Biochemist: This site mixes greasy and charged side chains on its strands, bordered by loops rich in polar groups. How does a nanobody cover the first kind without depriving the others of partners? The target is a lipocalin-like domain-containing protein from Bacteroidales.

Target sequence: MVCMTWGCDKKWPINGNLDGYWQLMTVETKANGTKTDCHRMYMGIQLHMVELTDLGGNGYKSFFGEFSYDEDQDIVIIKNLKGKNATSDDGQLAAIPDLNPYGINAQETVFKVVKADGKALILESDYARLTLRSF

Starting nanobody: EVQLVESGGGLVQPGGSLRLSCVGSGRTFDIFWTGWYRQAPGQEPEFLARINYFGITDYADSVKGRFTISRDLAKSTVYLQMDYLKPEDTAVYYCNAILATTLSSAWGQGTQVTVSS

A model of the two together, with the target as the first chain:
Amino acid sequence: MVCMTWGCDKKWPINGNLDGYWQLMTVETKANGTKTDCHRMYMGIQLHMVELTDLGGNGYKSFFGEFSYDEDQDIVIIKNLKGKNATSDDGQLAAIPDLNPYGINAQETVFKVVKADGKALILESDYARLTLRSF
Amino acid sequence: EVQLVESGGGLVQPGGSLRLSCVGSGRTFDIFWTGWYRQAPGQEPEFLARINYFGITDYADSVKGRFTISRDLAKSTVYLQMDYLKPEDTAVYYCNAILATTLSSAWGQGTQVTVSS
Repeated sequence: MVCMTWGCDKKWPINGNLDGYWQLMTVETKANGTKTDCHRMYMGIQLHMVELTDLGGNGYKSFFGEFSYDEDQDIVIIKNLKGKNATSDDGQLAAIPDLNPYGINAQETVFKVVKADGKALILESDYARLTLRSF
Repeated sequence: EVQLVESGGGLVQPGGSLRLSCVGSGRTFDIFWTGWYRQAPGQEPEFLARINYFGITDYADSVKGRFTISRDLAKSTVYLQMDYLKPEDTAVYYCNAILATTLSSAWGQGTQVTVSS
């Protein structure tokens, strides 16, 4: 039994090894196999929320949105990404070209979890393969 | 549920400093980030700074170098240190949190900052 009746930590991470702050190292687009090395770009994952952040001065925008992990199918769904200057009630959905530097080309993206060992995270969609390292 | 209470506002001379506090209570482990906004009468709300669950900070260009966001996790408190204050900084200052389970916002009641020339 994973959780005994008393002493269960209600802060138990629902995302297992996926929760954390991850540096996005590479984005490999599947259409032509182009592999881009990223400079100080990050994905933060906590519970049902994901944050995409440019801290490298690359001129990209930063976003937040919904994160869900289906452990049985080992897939991640990222959707409803909005600019970080918006409130959750007022935010406009991100324009798709602004998401492309993060390896995302749709407002709802399904990723297979290729690897998640707490140090490395590899996510793969129909559009791109993302390689991340724990930050 | 998360409740936020701001404090530390007041009247200050130009060039002065203030430190605002935002004390969280309730399900504070659910907070993805805490941020500061301000609103002057007749103006749109303005983002100032935020600090996320992982300690990463972000600042609006208008306050970068003058304002510093920080936190004390043991006290469930986020601070906004405001230095070199100008009359243009006069506004009601609000703290805000985005909740990681619902992606909804919690807002404090606001604290008035007045910089009189």

Structural biologist: Every structure and binding effect here is inferred by computation, not observed. Numbering runs sequentially along each chain, without an antibody scheme. Each mutant is built from and compared with the baseline, the best design so far.

Biochemist: What about F29Y, F54L and L103F together?

Structural biologist: The binder's Phe29 hydrogen-bonds through its backbone to target Gln46, Phe54 rests against target Tyr21, and Leu103 against target His48, Met49 and Glu66. Computed binding goes down sharply. No reliable complex emerges, so no single mutation can be blamed.

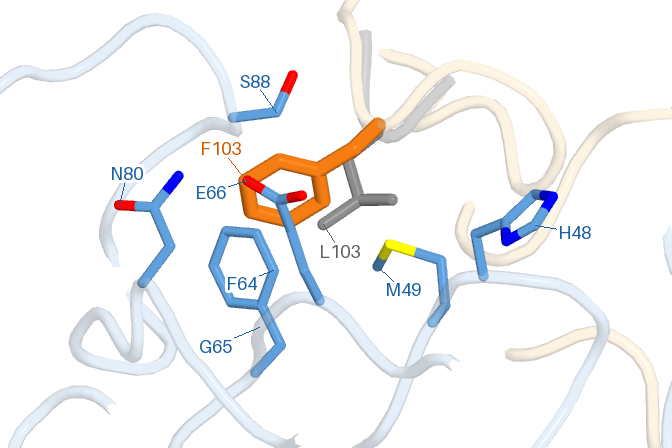
L103F near target His48, Met49 and Glu66, with the old side chain gray, the new one orange and target residues blue. The close-ups each come from a single predicted structure, whose polar contacts are dashed; a bond that most other predictions lack is treated as absent in the text.

Biochemist: And F29L with Y53D?

Structural biologist: The binder's Phe29 and Tyr53 both contact target Gln46. Predicted binding is far weaker, again without a trustworthy structure to explain why.

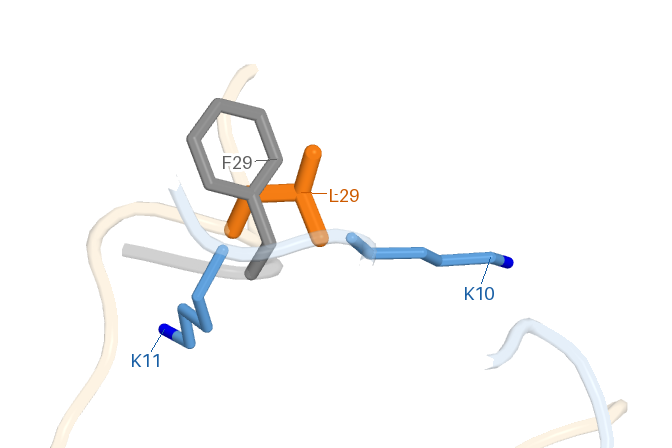
F29L near target Lys10 and Lys11.

Biochemist: What does W33F do in CDR1?

Structural biologist: Trp33 touches target Met49, Glu51, Phe64 and Lys84. Computed binding goes up, making this the baseline. Phenylalanine keeps the first three contacts, and binder Arg50 no longer crowds target Lys84, so the smaller ring may relieve repulsion between positive charges.

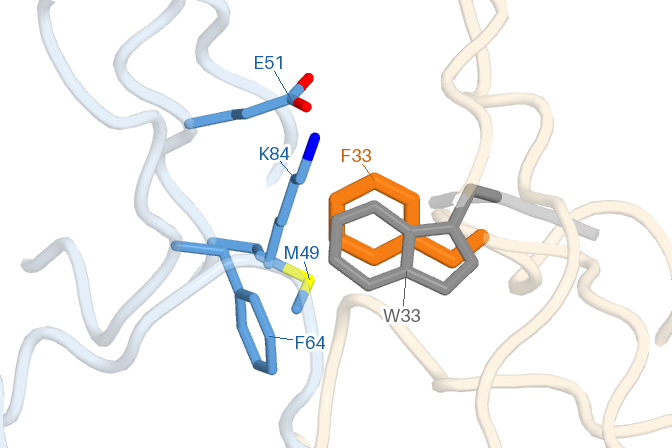
W33F among target Met49, Glu51, Phe64 and Lys84.

Biochemist: And next door, T34M?

Structural biologist: Thr34 has no consistent target contact. The mutation is predicted to be helpful and is kept. Methionine meets target Trp6, as binder Ile31, Ile51 and Arg71 now do, suggesting that it helps form a hydrophobic pocket for the indole.

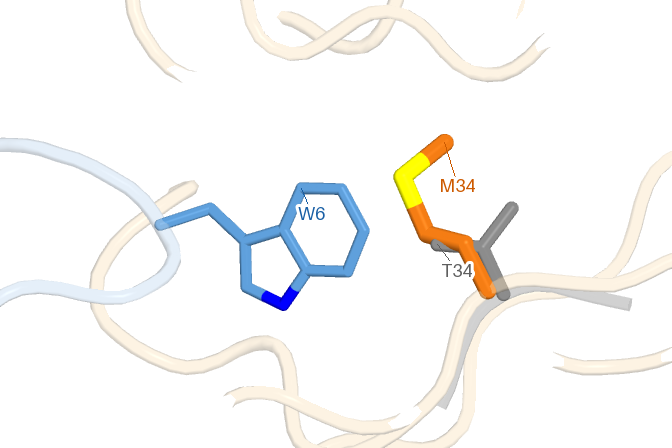
T34M beside target Trp6.

Biochemist: How does D58N fare in CDR2?

Structural biologist: Asp58 forms a salt bridge with target Lys84. The mutant is inferior by the score. Asparagine hydrogen-bonds to target Asn85 instead, apparently a poor exchange for a charge pair.

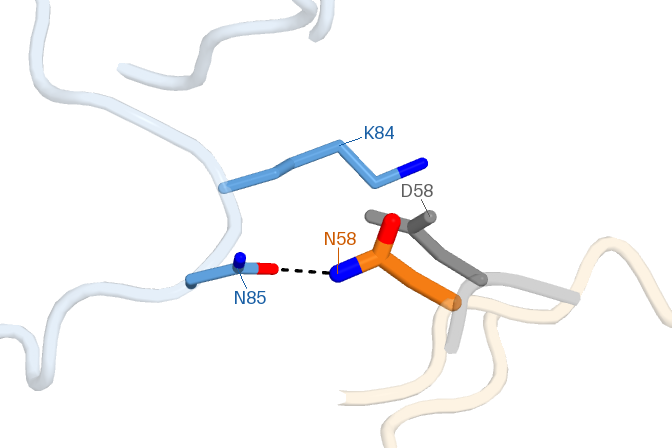
D58N near target Lys84 and Asn85.

Biochemist: What about S105L in CDR3?

Structural biologist: Ser105 hydrogen-bonds to target Ser88 through both backbone and side chain. The mutation is expected to reduce affinity greatly. Leucine leans on target Thr87 and loses both bonds, so this loop probably needs a polar partner.

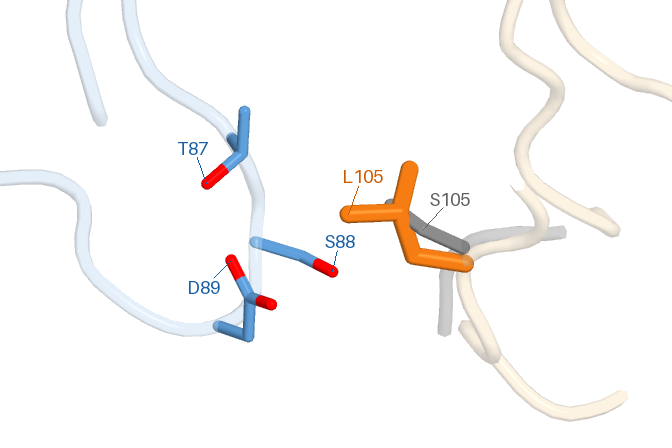
S105L beside target Thr87, Ser88 and Asp89.

Biochemist: Suppose F32Y, L103N and S105D come together?

Structural biologist: Phe32 lies against target Gln46, Met49 and Glu51; Leu103 covers target His48, Met49 and Glu66; Ser105 bonds to target Ser88. Predicted binding is stronger, and all three carry forward. Each adds a hydrogen bond to the target: Tyr32 to Glu51, Asn103 to the His48 backbone, and Asp105 to the Ser88 backbone. Together these may outweigh placing Asp105 near the target's negative Asp89, though this mutant cannot apportion credit.

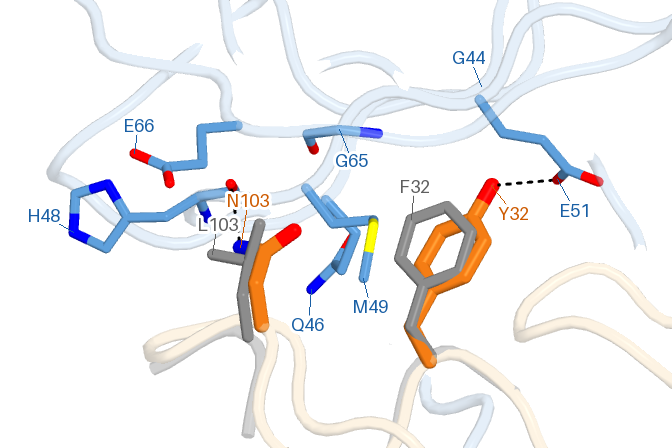
L103N and F32Y with target Gln46, His48, Met49, Glu51 and Glu66.

Biochemist: What happens with Y32F, F54I and I98K?

Structural biologist: Tyr32 bonds to target Glu51, Phe54 touches target Gly20, Tyr21 and Gly44, and Ile98 touches target Phe64 and Thr87. Computed binding goes down steeply. The bond from position 32 disappears, Ile54 contacts target Tyr21 and Phe135, and Lys98 puts a charge beside the target's nonpolar Met49 and Phe64. Any of these might contribute.

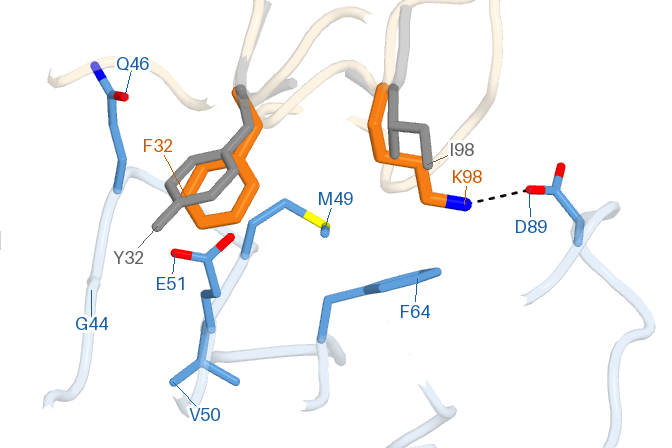
Y32F and I98K with target Gln46, Met49, Glu51 and Phe64.

Biochemist: And Y32F alone?

Structural biologist: That removes just the hydroxyl bonded to target Glu51. Predicted binding is much weaker. The ring keeps its neighbors and adds target Val50, which points to the lost hydrogen bond as the cause.

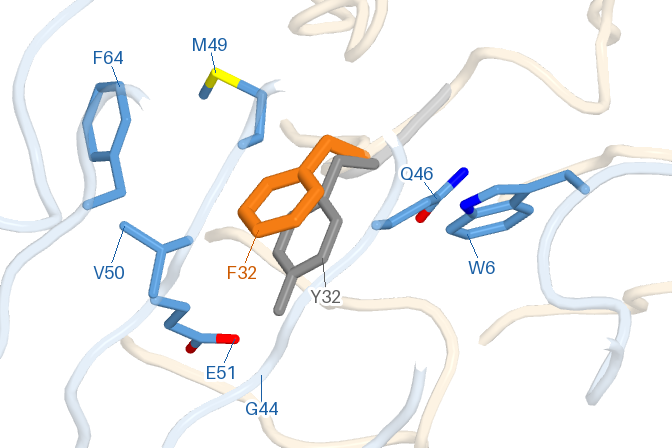
Y32F among target Gln46, Met49, Val50 and Glu51.

Biochemist: What about F29D with F54I?

Structural biologist: Phe29 currently rests on target Trp12, and Phe54 on target Gly20, Tyr21 and Gly44. The pair is superior by the score and becomes the baseline. Asp29 touches target Thr5 and forms a salt bridge with target Lys10, Ile54 meets target Tyr21 and Phe135, and binder Tyr53 gains a hydrogen bond to target Asp9. The new charge pair plausibly helps, but neither mutation is tested alone.

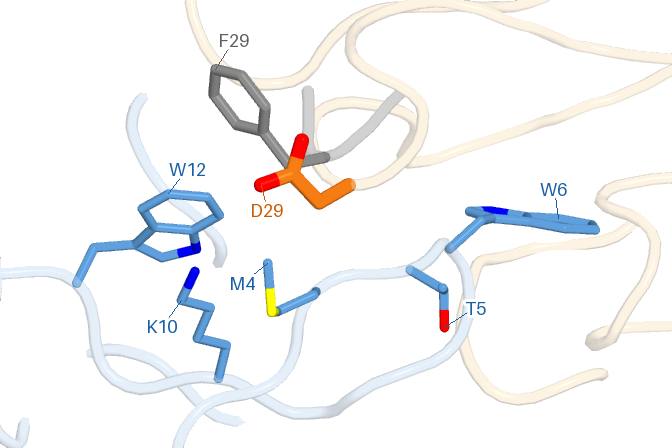
F29D near target Thr5, Lys10 and Trp12.

Biochemist: How does M34V compare?

Structural biologist: Met34 sits against target Trp6. Computed binding is about the same, and methionine stays. Valine also reaches the indole, so a smaller aliphatic group seems sufficient.

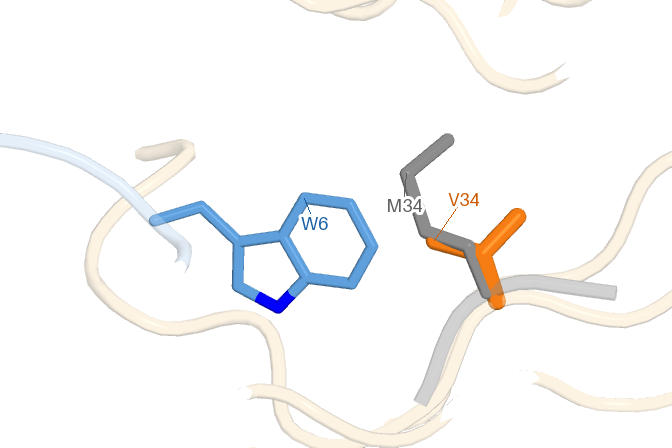
M34V beside target Trp6.

Biochemist: And F33N, M34Y and D105N?

Structural biologist: Phe33 contacts target Glu51 and Phe64, Met34 target Trp6, and Asp105 the target loop around Ser88. The combination is predicted to be very harmful. No dependable binding arrangement is found, leaving lost aromatic packing or a crowded pocket as guesses.

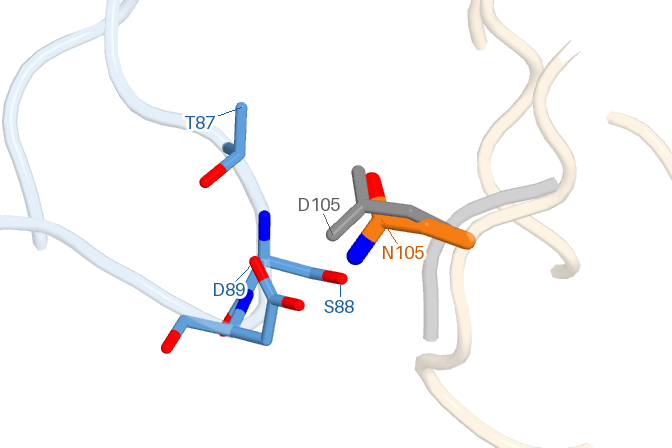
D105N, laid onto the baseline's pose, near target Thr87, Ser88 and Asp89.

Biochemist: What does Y32F do on the present baseline?

Structural biologist: Tyr32 still donates its hydrogen bond to target Glu51. Computed binding goes down. Phenylalanine again adds target Val50, and binder Tyr53 trades its bond with target Asp9 for one to the target Gly20 backbone. Evidently neither replaces the hydroxyl.

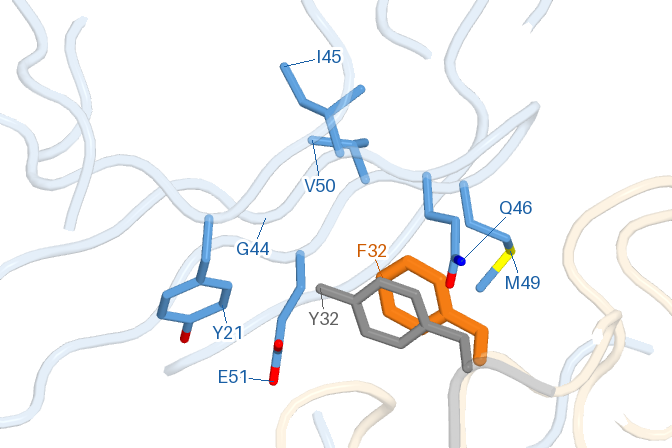
Y32F with target Tyr21, Gln46, Met49, Val50 and Glu51.

Biochemist: And Y32W?

Structural biologist: Tyrosine spans target Gln46, Met49 and Glu51. The mutant is far inferior by the score. Tryptophan still bonds to Glu51 and adds target Gly44 and Ile45, but binder Asp29 loses its salt bridge. The bulkier ring may displace CDR1.

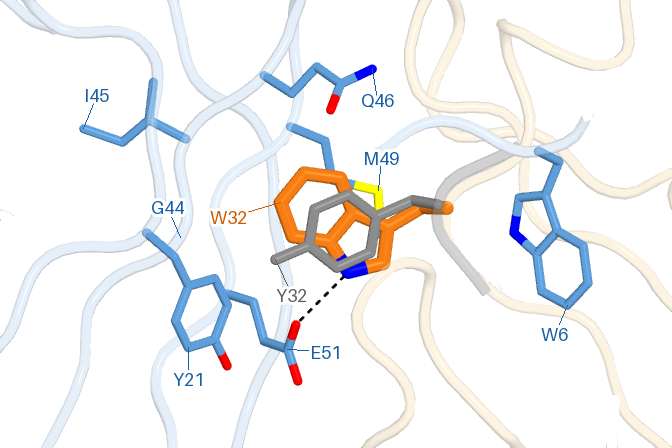
Y32W among target Gly44, Ile45, Gln46, Met49 and Glu51.

Biochemist: What about L99M?

Structural biologist: Leu99 only grazes target Met49. The mutation is predicted to be harmless, without benefit, and is not kept. Methionine is equally peripheral, which may explain the tolerance, although binder Ala100 gains a backbone bond to that target residue.

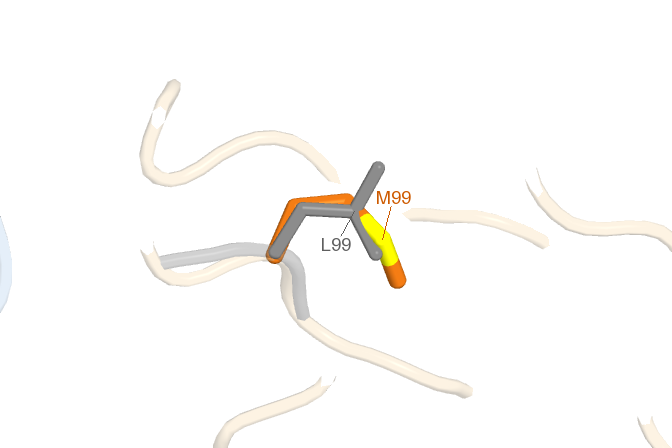
L99M, with no target residue close enough to draw.

Biochemist: How do M34F, N52R and L99R fare?

Structural biologist: Met34 touches target Trp6, Asn52 hydrogen-bonds to target Glu51, and Leu99 brushes target Met49. Predicted binding is far weaker, with no credible docked structure. All three side chains grow, so crowding is possible but unproven.

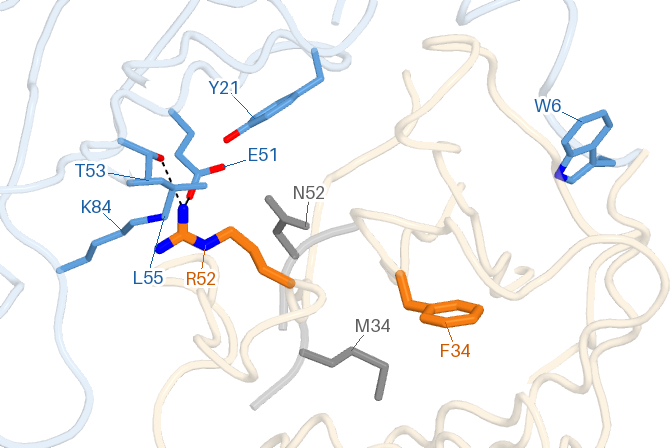
N52R and M34F with target Trp6, Tyr21, Glu51 and Lys84.

Biochemist: And D58Q?

Structural biologist: Asp58 lies against target Lys84 and pairs with its charge. The mutation is expected to reduce affinity severely. The complex is too uncertain to interpret, but both neutral amides fare worse than aspartate, suggesting that the charge matters.

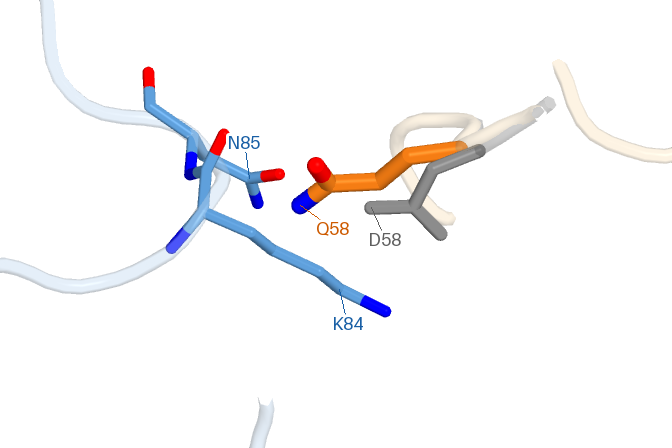
D58Q, laid onto the baseline's pose, near target Lys84 and Asn85.

Biochemist: What does S104Y do?

Structural biologist: Ser104 hardly reaches target Ser88. Computed binding is essentially unchanged, and serine stays. Tyrosine makes similarly little contact, so this position probably has room to spare.

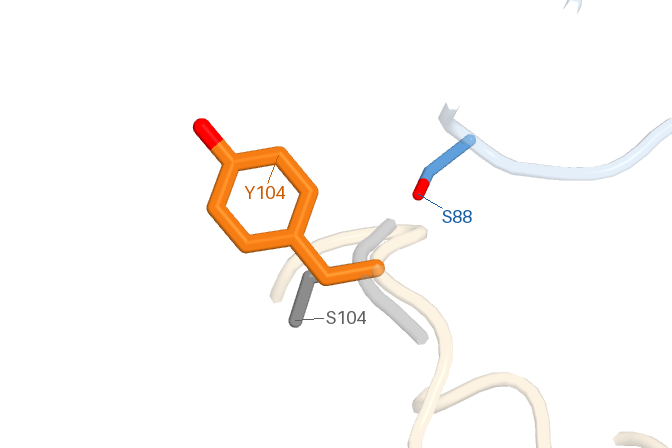
S104Y near target Ser88.

Biochemist: Which design is best overall?

Structural biologist: The one carrying F29D, F32Y, W33F, T34M, F54I, L103N and S105D. Its predicted binding is far stronger than the starting nanobody's, and its interface is modelled with confidence.

Final nanobody: EVQLVESGGGLVQPGGSLRLSCVGSGRTDDIYFMGWYRQAPGQEPEFLARINYIGITDYADSVKGRFTISRDLAKSTVYLQMDYLKPEDTAVYYCNAILATTNSDAWGQGTQVTVSS

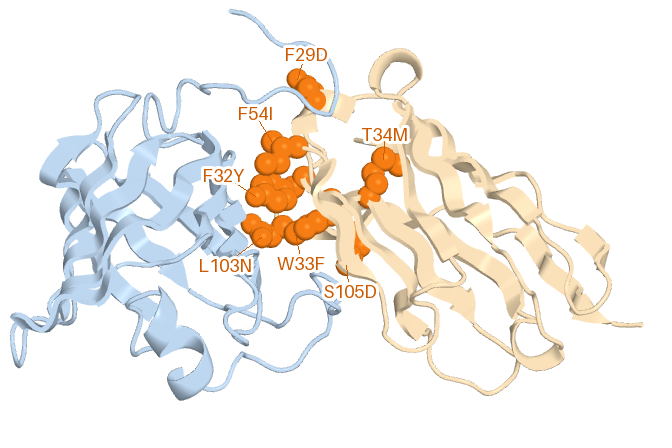
The final complex, with the target pale blue, the binder pale orange and side chains that differ from the start as orange spheres.

Biochemist: So what does this target want from a binder?

Structural biologist: The predictions favor moderately sized hydrophobic groups with well-placed polar partners. On the strands, that means binder Phe33 against target Phe64, and Tyr32 offering its hydroxyl to target Glu51, which binder Asn52 also engages. In the loops, target Trp6 prefers an aliphatic residue, methionine or valine, at binder position 34, and target Lys84 prefers aspartate at binder position 58.

They also favor Asp29 near target Lys10, Ile54 on target Tyr21, and Asn103 and Asp105 bonding to the target backbone, although these gains come only in combinations. Binder positions 99 and 104 tolerate the single substitutions tried. The changes to avoid are removing the hydroxyl or enlarging the ring at 32, neutralizing 58, and replacing the hydrogen-bonding side chain at 105 with a greasy one.